Nanobody mutations against a PqqD family protein

The target is a PqqD family protein from Lachnospiraceae.

Target sequence: MSKYLNSDGYQREKKKYRIKPGYILREIAGEYVIVPVGAESKSPLENTVMAPNGSAVFIWKHFEEPSTLEDVVVQGMLEYDVTEDRMRRSVENFVTDALNYKILEEVE

Starting nanobody, numbered sequentially along the chain: QVQLVESGGGLVQVGGSLRLSCVVSGSIKDEYQTGWYRQAPGKRREMVADISLADFTIYAGSVKGRFTISRDNAKKTSYLQMNNVKPEDTGVYYCRLALDKDYWGQGTQVTVSS

In silico complex, binder last:
């Protein structure tokens, strides 16, 4: 396989992320809750109950399909009257938290 | 400099309710991670409820459906509403604020009597 780059030899692609298969968002009585299903019923969420709120629900829905942080930031600025810096922080916080909870995964 | 002041602890009967408050003083960002932890005698401090920086609400399974965490960002205050309390809820409850490091309150005692 040929390489396209030489001494700096590597070009990072923008990473895509998605909500891991096996986690779904359910709305119950106007509130959202994360439900692990199938094999993920024994996930890190087993002894906890977790719910995204506010803009986190919006960001979750935009990661239901593989997306980059940039794509979700752009969509968030169309939805909310906030600065790009504020929206980027929200998306970055979401990705950091969701990766830590093992409900979000990087995809190629 | 950041300080946390808890209030609302005390004696409560089994099946009763209690509301804890935590006021953050000092200069902090508009968004912050905050939560409630508890420690019973002879046990490790454990998470009870948390609101992550990304605004995820997380509860320990043992308090599911009985406790509710909320916050008022304008007042820099978080609340833990404890309903249908059980003897195992007895302990010292600590407010936590996660910024550049973890900040903890001094704790407030909750004692559930039968």
């Amino acid at each position: 396989m040929s390489k396209y780059l030489n001494s700096d030899g590597y070009q990072r692609e923008k990473k895509k992320y998605r909500i891991k298969p096996g986690y779904i968002l359910r709305e119950i009585a106007g509130e959202y809750v994360i439900v692990p299903v199938g094999a993920e019923s024994k996930s890190p969420l087993e002894n906890t109950v977790m719910a995204p709120n506010g803009s986190a629900v919006f960001i979750w829905k935009h990661f239901e399909e593989p997306s980059t942080l940039e794509d979700v930031v752009v969509q968030g600025m169309l939805e909310y009257d906030v600065t790009e810096d504020r929206m980027r922080r929200s998306v970055e916080n979401f990705v950091t938290d969701a990766l830590n909870y093992k409900i979000l995964e990087e995809v190629e | 400099q950041v300080q946390l002041v808890e209030s609302g602890g005390g004696l409560v009967q089994v099946g009763g309710s209690l509301r804890l408050s935590c006021v953050v003083s000092g200069s902090i960002k508009d968004e912050y991670q905050t939560g409630w932890y508890r420690q019973a005698p002879g046990k490790r401090r454990e998470m009870v409820a948390d609101i992550s920086l990304a605004d995820f609400t997380i509860y320990a399974g043992s308090v599911k459906g009985r406790f509710t965490i909320s916050r008022d960002n304008a007042k820099k205050t978080s609340y833990l509403q404890m309903n249908n309390v059980k003897p195992e809820d007895t302990g010292v409850y600590y407010c936590r604020l996660a910024l550049d490091k973890d900040y903890w309150g001094q704790g407030t005692q909750v004692t559930v009597s039968s």

All structures and binding effects described here are computed predictions that experiments would have to confirm.

What happens when the starting binder, our first baseline, takes Ser52 to Tyr, Thr57 to Tyr and Ile58 to Met in CDR2?

Result: The modelled interface deteriorates sharply, with no reliable placement for the binder. In the baseline, Ser52 hydrogen-bonds to target Asp97, Thr57 bonds to target Ala51 and Asn53, and Ile58 rests against target Thr48, Met50 and Tyr101. Two added rings may crowd this surface.

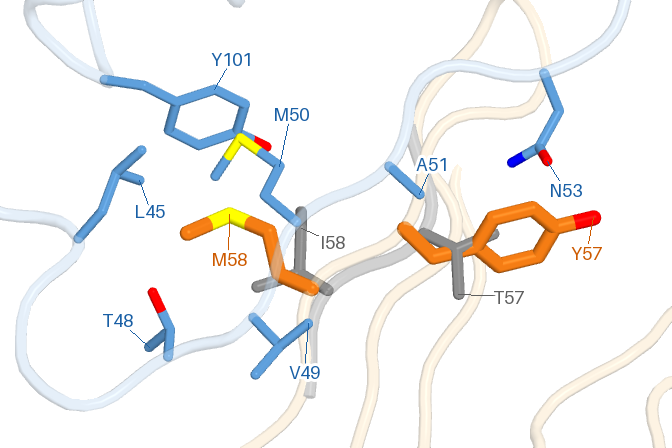
Ile58 to Met and Thr57 to Tyr overlaid on the earlier pose near target Met50 and Ala51, with old side chains gray, new ones orange and target residues blue. Only one of the repeated predictions is pictured each time, with dashes for its possible hydrogen bonds; the text follows the consensus of the predictions, so the two can differ.

How does the binder fare with Glu31 to Gln in CDR1 and Ile58 to Val in CDR2?

Result: Computed binding goes down. Glu31's salt bridge with target Arg86 gives way to a hydrogen bond from neutral Gln31 to target Asn93. The shorter Val58 keeps target Met50 and Tyr101 but loses Thr48. The missing charge may matter, though two CDR2 bonds to target Asn53 also disappear.

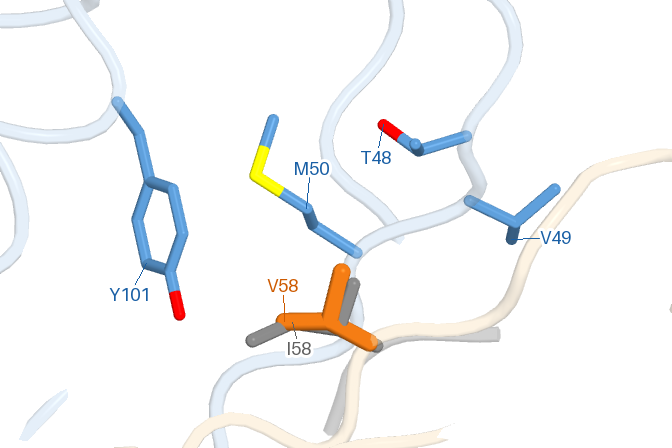
Ile58 to Val beside target Thr48, Met50 and Tyr101.

What do Leu53 to Gly and Phe56 to Leu do in CDR2?

Result: The predicted effect is strongly negative, and the pose becomes uncertain. Leu53 lay against target Asn93, while Phe56 covered target Met50, Pro52, Phe94 and Tyr101. Both mutations remove hydrophobic surface, and glycine may also loosen the loop.

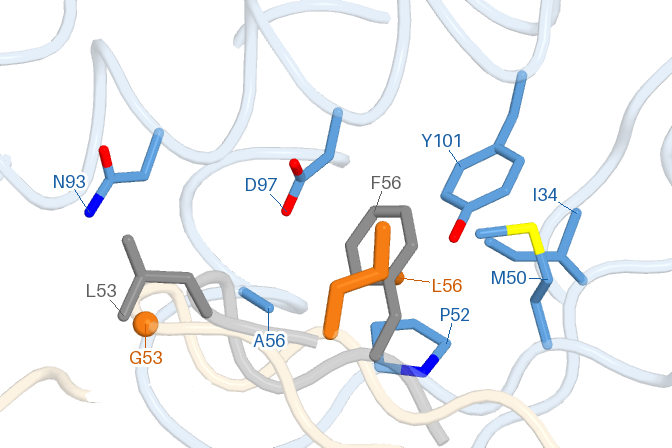
Phe56 to Leu and Leu53 to Gly near target Met50, Pro52 and Asn93.

What follows from Ser52 to Leu, Leu53 to Ile and Ile58 to Val in CDR2?

Result: The modelled interface improves, and all three mutations enter the baseline. Leu52 trades serine's hydrogen bond for packing against target Asp97 and Tyr101, whose ring plausibly suits a nonpolar neighbour. Ile53 stays against target Asn93 and adds a backbone hydrogen bond to Asp97. Val58 retains target Met50 and Tyr101, while binder Phe56 exchanges its Tyr101 contact for Asp97.

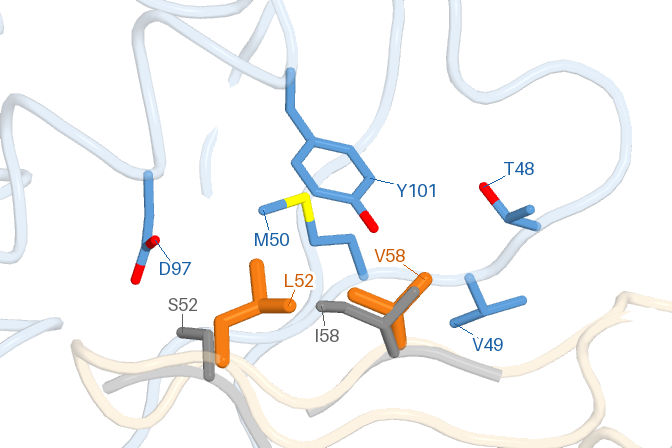
Ile58 to Val and Ser52 to Leu beside target Met50, Asp97 and Tyr101.

How do Leu52 to Val and Thr57 to Ser affect this baseline?

Result: Computed binding goes down steeply, leaving no dependable pose. Each side chain loses a carbon. Valine may be too short to reach target Asp97 and Tyr101 as leucine does, while serine keeps the hydroxyl that could bond to target Asn53.

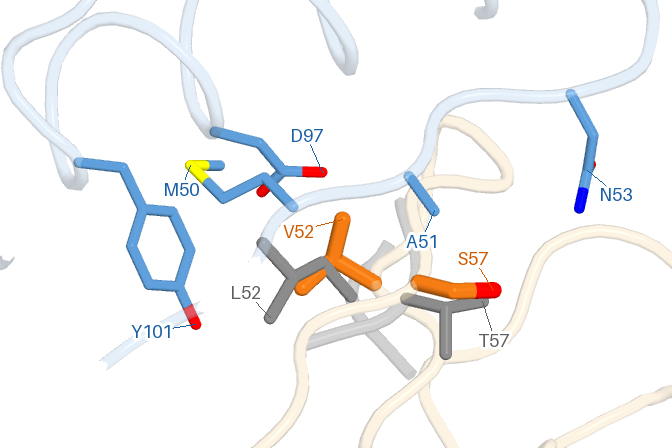
Thr57 to Ser and Leu52 to Val near target Asn53, Asp97 and Tyr101.

What about Leu52 to Phe with Phe56 to Tyr?

Result: The predicted effect is strongly negative, and the binder finds no clear position. Phenylalanine adds bulk where Leu52 met target Asp97 and Tyr101. Tyrosine brings a hydroxyl to the site Phe56 held among target Ile34, Met50, Pro52 and Phe94, where a polar group could be costly to bury.

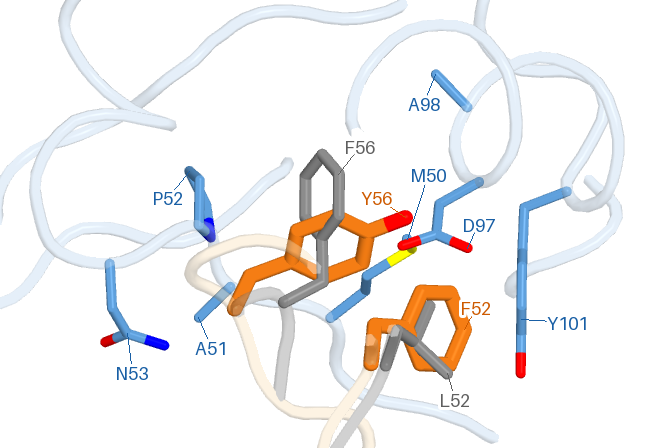
Phe56 to Tyr and Leu52 to Phe overlaid on the earlier pose near target Met50, Pro52 and Tyr101.

What comes of Leu52 to Glu, Ile53 to Ala and Ala54 to Leu?

Result: The modelled interface deteriorates badly, and no trustworthy pose emerges. Glu52 would put a negative charge beside target Asp97, and Ala53 offers less surface to target Asn93. Leucine may overfill the space Ala54 occupied against target Asn93, Phe94 and Asp97.

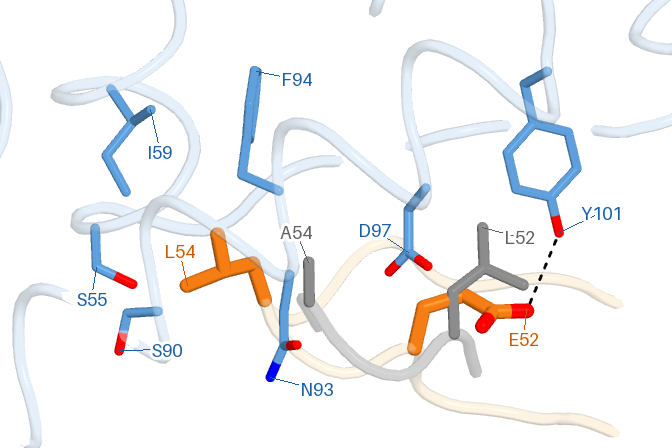
Ala54 to Leu and Leu52 to Glu near target Asn93, Phe94 and Asp97.

How do Glu31 to Asp, Leu52 to Gly and Phe56 to Ile perform together?

Result: Computed binding goes down by a wide margin. Asp31 preserves the salt bridge that Glu31 makes in this baseline, with target Arg89. Gly52 replaces leucine's packing with a backbone hydrogen bond to target Tyr101, and Ile56 contacts only target Phe94 and Tyr101, losing Ile34, Met50, Pro52 and Asp97. Shrinking both CDR2 residues together may leave the interface underfilled.

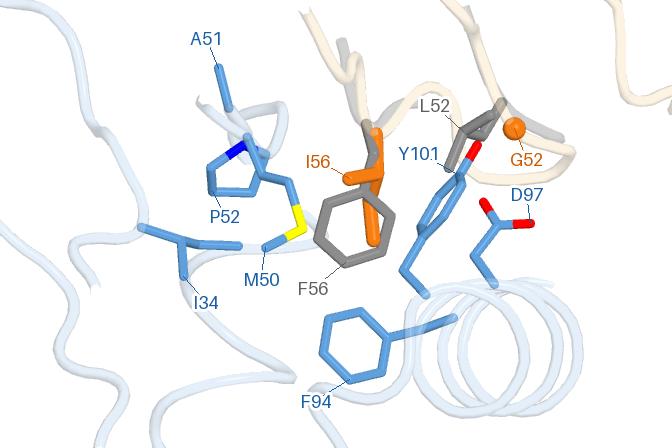
Phe56 to Ile and Leu52 to Gly near target Met50, Phe94 and Tyr101.

What is the effect of Phe56 to Thr, Thr57 to Ile and Tyr59 to His in CDR2?

Result: Predicted binding is about unchanged, so the baseline stays. Ile57 loses the bond to target Asn53, but it and His59 keep their backbone bonds to target Ala51 and Val49, which need no particular side chain. The small Thr56 retains only target Met50 and Pro52; the contacts do not explain why this costs so little.

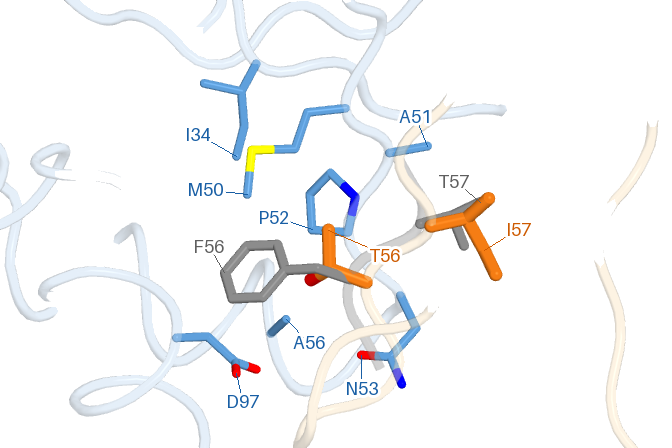
Phe56 to Thr and Thr57 to Ile near target Met50, Ala51 and Pro52.

Where do Leu52 to Arg, Phe56 to Tyr and Thr57 to Ser lead?

Result: The predicted effect is heavily negative, with the pose unresolved. Arginine could in principle pair with target Asp97, but it is long and charged where leucine lay against target Tyr101. Tyr56 again brings a hydroxyl to a largely nonpolar patch, and Ser57 trims a residue bonded to target Ala51 and Asn53.

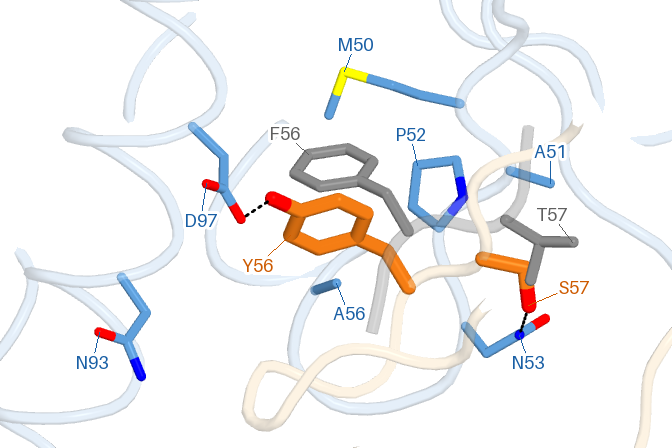
Phe56 to Tyr and Thr57 to Ser near target Met50, Pro52 and Asn53.

What happens with Ile53 to Thr and Thr57 to Ser?

Result: The modelled interface deteriorates. Ser57 keeps threonine's bonds to target Ala51 and Asn53. The smaller, more polar Thr53 still meets target Asn93 but lacks the backbone bond to Asp97, and binder Phe56 loses target Ile34. This suggests that position 53 prefers a larger aliphatic residue.

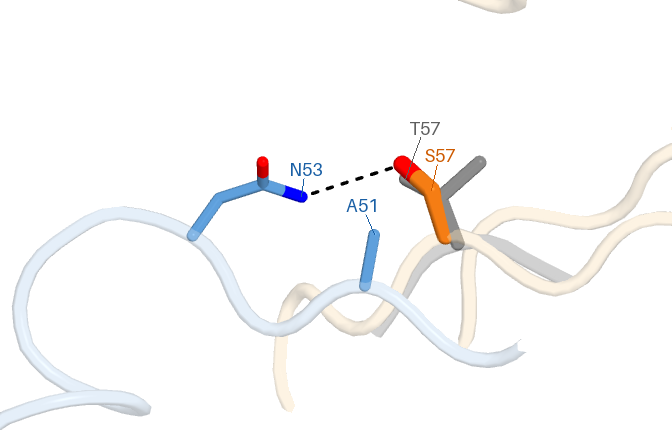
Thr57 to Ser beside target Ala51 and Asn53.

How does the binder respond to Leu52 to Phe, Ala54 to Phe and Val58 to Tyr?

Result: Computed binding goes down drastically, and the placement is unreliable. Three rings replace aliphatic side chains already in contact with the target: Leu52 and Val58 with its Tyr101, Ala54 with its Asn93, Phe94 and Asp97. Crowding is a plausible cause.

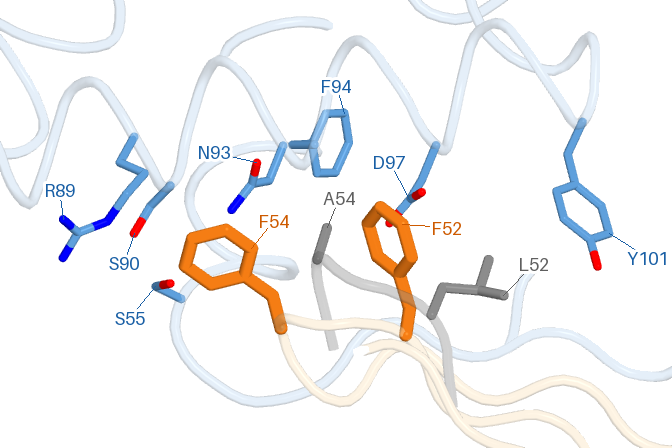
Ala54 to Phe and Leu52 to Phe overlaid on the earlier pose near target Asn93, Phe94 and Tyr101.

What do Ile53 to Tyr, Asp55 to Thr and Thr57 to Pro bring to CDR2?

Result: The modelled interface deteriorates severely, with no settled pose. The baseline's residues here make backbone bonds to target Asp97, Asn53 and Ala51, respectively. Proline lacks an amide hydrogen and restricts the backbone, so it may disrupt that network, although the other mutations could contribute.

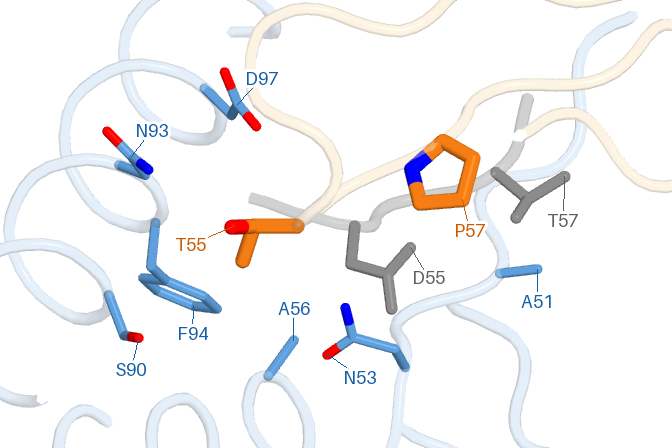
Asp55 to Thr and Thr57 to Pro near target Ala51 and Asn53.

How does a candidate with Glu31 to Asp, Phe56 to Met and Thr57 to Lys compare?

Result: The predicted effect is positive, making this candidate the baseline. Asp31 keeps the salt bridge to target Arg89 and the hydrogen bond to Asn93. Met56 gives up target Ile34 but reaches Ala56 alongside Met50, Pro52, Phe94 and Asp97, perhaps because a flexible chain follows this surface well. Lys57 drops the bond to target Asn53 but keeps the backbone bond to Ala51, and binder Ile53 gains target Thr96.

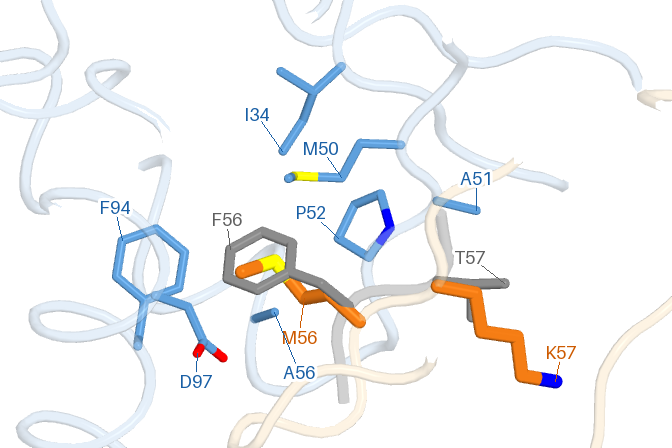
Phe56 to Met and Thr57 to Lys near target Ala51, Ala56 and Phe94.

What follows when this baseline takes Leu52 to Gly, Ile53 to Leu and Lys57 to Glu?

Result: Computed binding goes down sharply. Leu53 and Glu57 preserve their predecessors' contacts, but Gly52 only grazes target Asp97 and Tyr101, and binder Met56 loses target Ala56. Lost packing is a likely cause, despite new hydrogen bonds from binder Gln33 and Asp50 to target Asn100 and Tyr101.

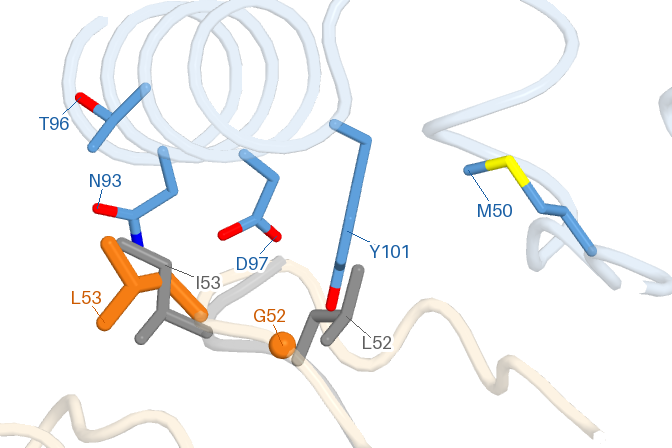
Ile53 to Leu and Leu52 to Gly near target Asn93, Asp97 and Tyr101.

What about Asp30 to Glu in CDR1, with Lys57 to Asp and Tyr59 to Ser in CDR2?

Result: The predicted effect is negative. Asp30 only brushed target Arg89, and Glu30 finds no lasting partner. Positions 57 and 59 keep their backbone bonds, and binder Asp57 and Asp55 gain bonds to target Asn53. However, binder Ile53 loses target Thr96 and Met56 loses target Ala56, so packing may count for more than these extra bonds.

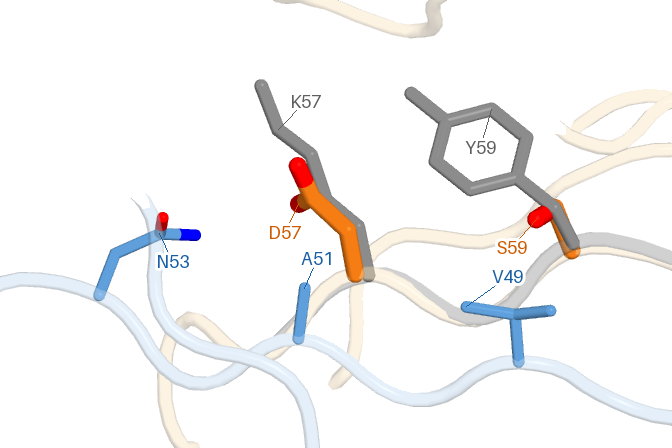
Lys57 to Asp and Tyr59 to Ser beside target Val49, Ala51 and Asn53.

What do Ala54 to Ser and Met56 to Ile do in CDR2?

Result: Computed binding goes up, and both mutations join the baseline. Ser54 keeps alanine's contacts and adds packing and a second hydrogen bond with target Asp97, a good partner for a small hydroxyl-bearing residue. Ile56 leaves Asp97 but holds the nonpolar target Met50, Pro52, Ala56 and Phe94. Isoleucine covered less of this patch alongside Gly52, so its fit probably depends on its neighbours.

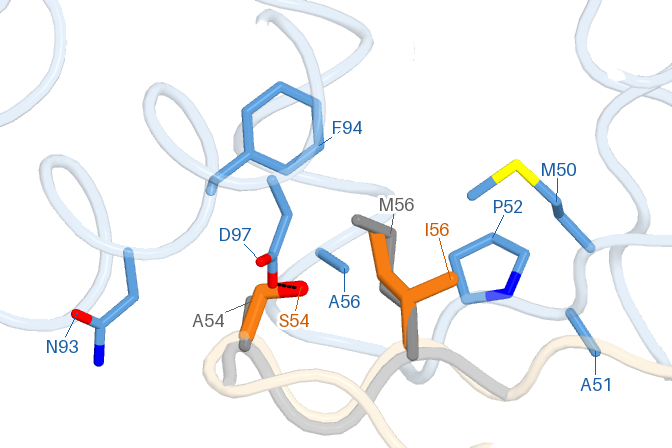
Met56 to Ile and Ala54 to Ser near target Met50, Phe94 and Asp97.

What is the outcome of Asp31 to Ser, Leu52 to Tyr and Tyr59 to Trp?

Result: The modelled interface deteriorates greatly. Ser31 still bonds to target Asn93 but forfeits the salt bridge with Arg89. Tyr52 adds contact with target Met50, and Trp59 with target Val49 and Ala51, while binder Ile56 loses target Ala56. The added bulk apparently cannot offset the lost charge, and may itself disturb the fit.

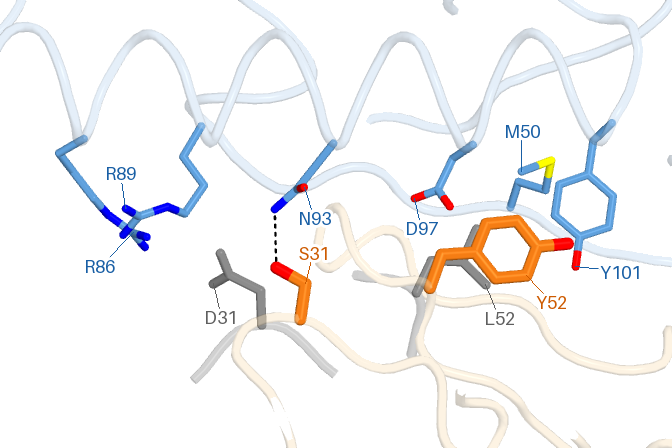
Leu52 to Tyr and Asp31 to Ser near target Arg89, Asp97 and Tyr101.

The best design overall carries Asp31, Leu52, Ile53, Ser54, Ile56, Lys57 and Val58. Its modelled interface is confidently placed, and its predicted binding is far better than the starting nanobody's.

Final sequence: QVQLVESGGGLVQVGGSLRLSCVVSGSIKDDYQTGWYRQAPGKRREMVADILISDIKVYAGSVKGRFTISRDNAKKTSYLQMNNVKPEDTGVYYCRLALDKDYWGQGTQVTVSS

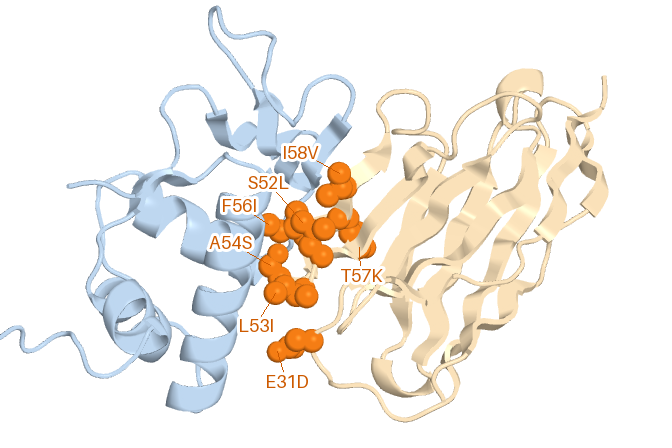
The final complex, with the target pale blue, the binder pale orange and side chains that differ from the start as orange spheres.

What does this target want from a binder? Since mutations always came in groups, individual preferences are inferences. The predictions favor an interface carried by CDR2, with leucine at 52 against target Asp97 and Tyr101, isoleucine at 53 against target Asn93, Thr96 and Asp97, and a small residue at 54, preferably serine, bonding to Asp97. Position 56 suits isoleucine or methionine in the nonpolar patch of target Met50, Pro52, Ala56 and Phe94, and valine suffices at 58 beside Met50.

They also favor an acidic residue at CDR1 position 31, paired with target Arg89, and intact backbone bonds from binder positions 57, 59 and 61 to target Ala51, Val49 and Asn47. Side chains at 57 and 59 appear freer to vary. The predictions disfavor replacing Leu52 with smaller, aromatic or charged residues, shrinking position 53, adding bulk at 54, and placing tyrosine at 56 or proline at 57.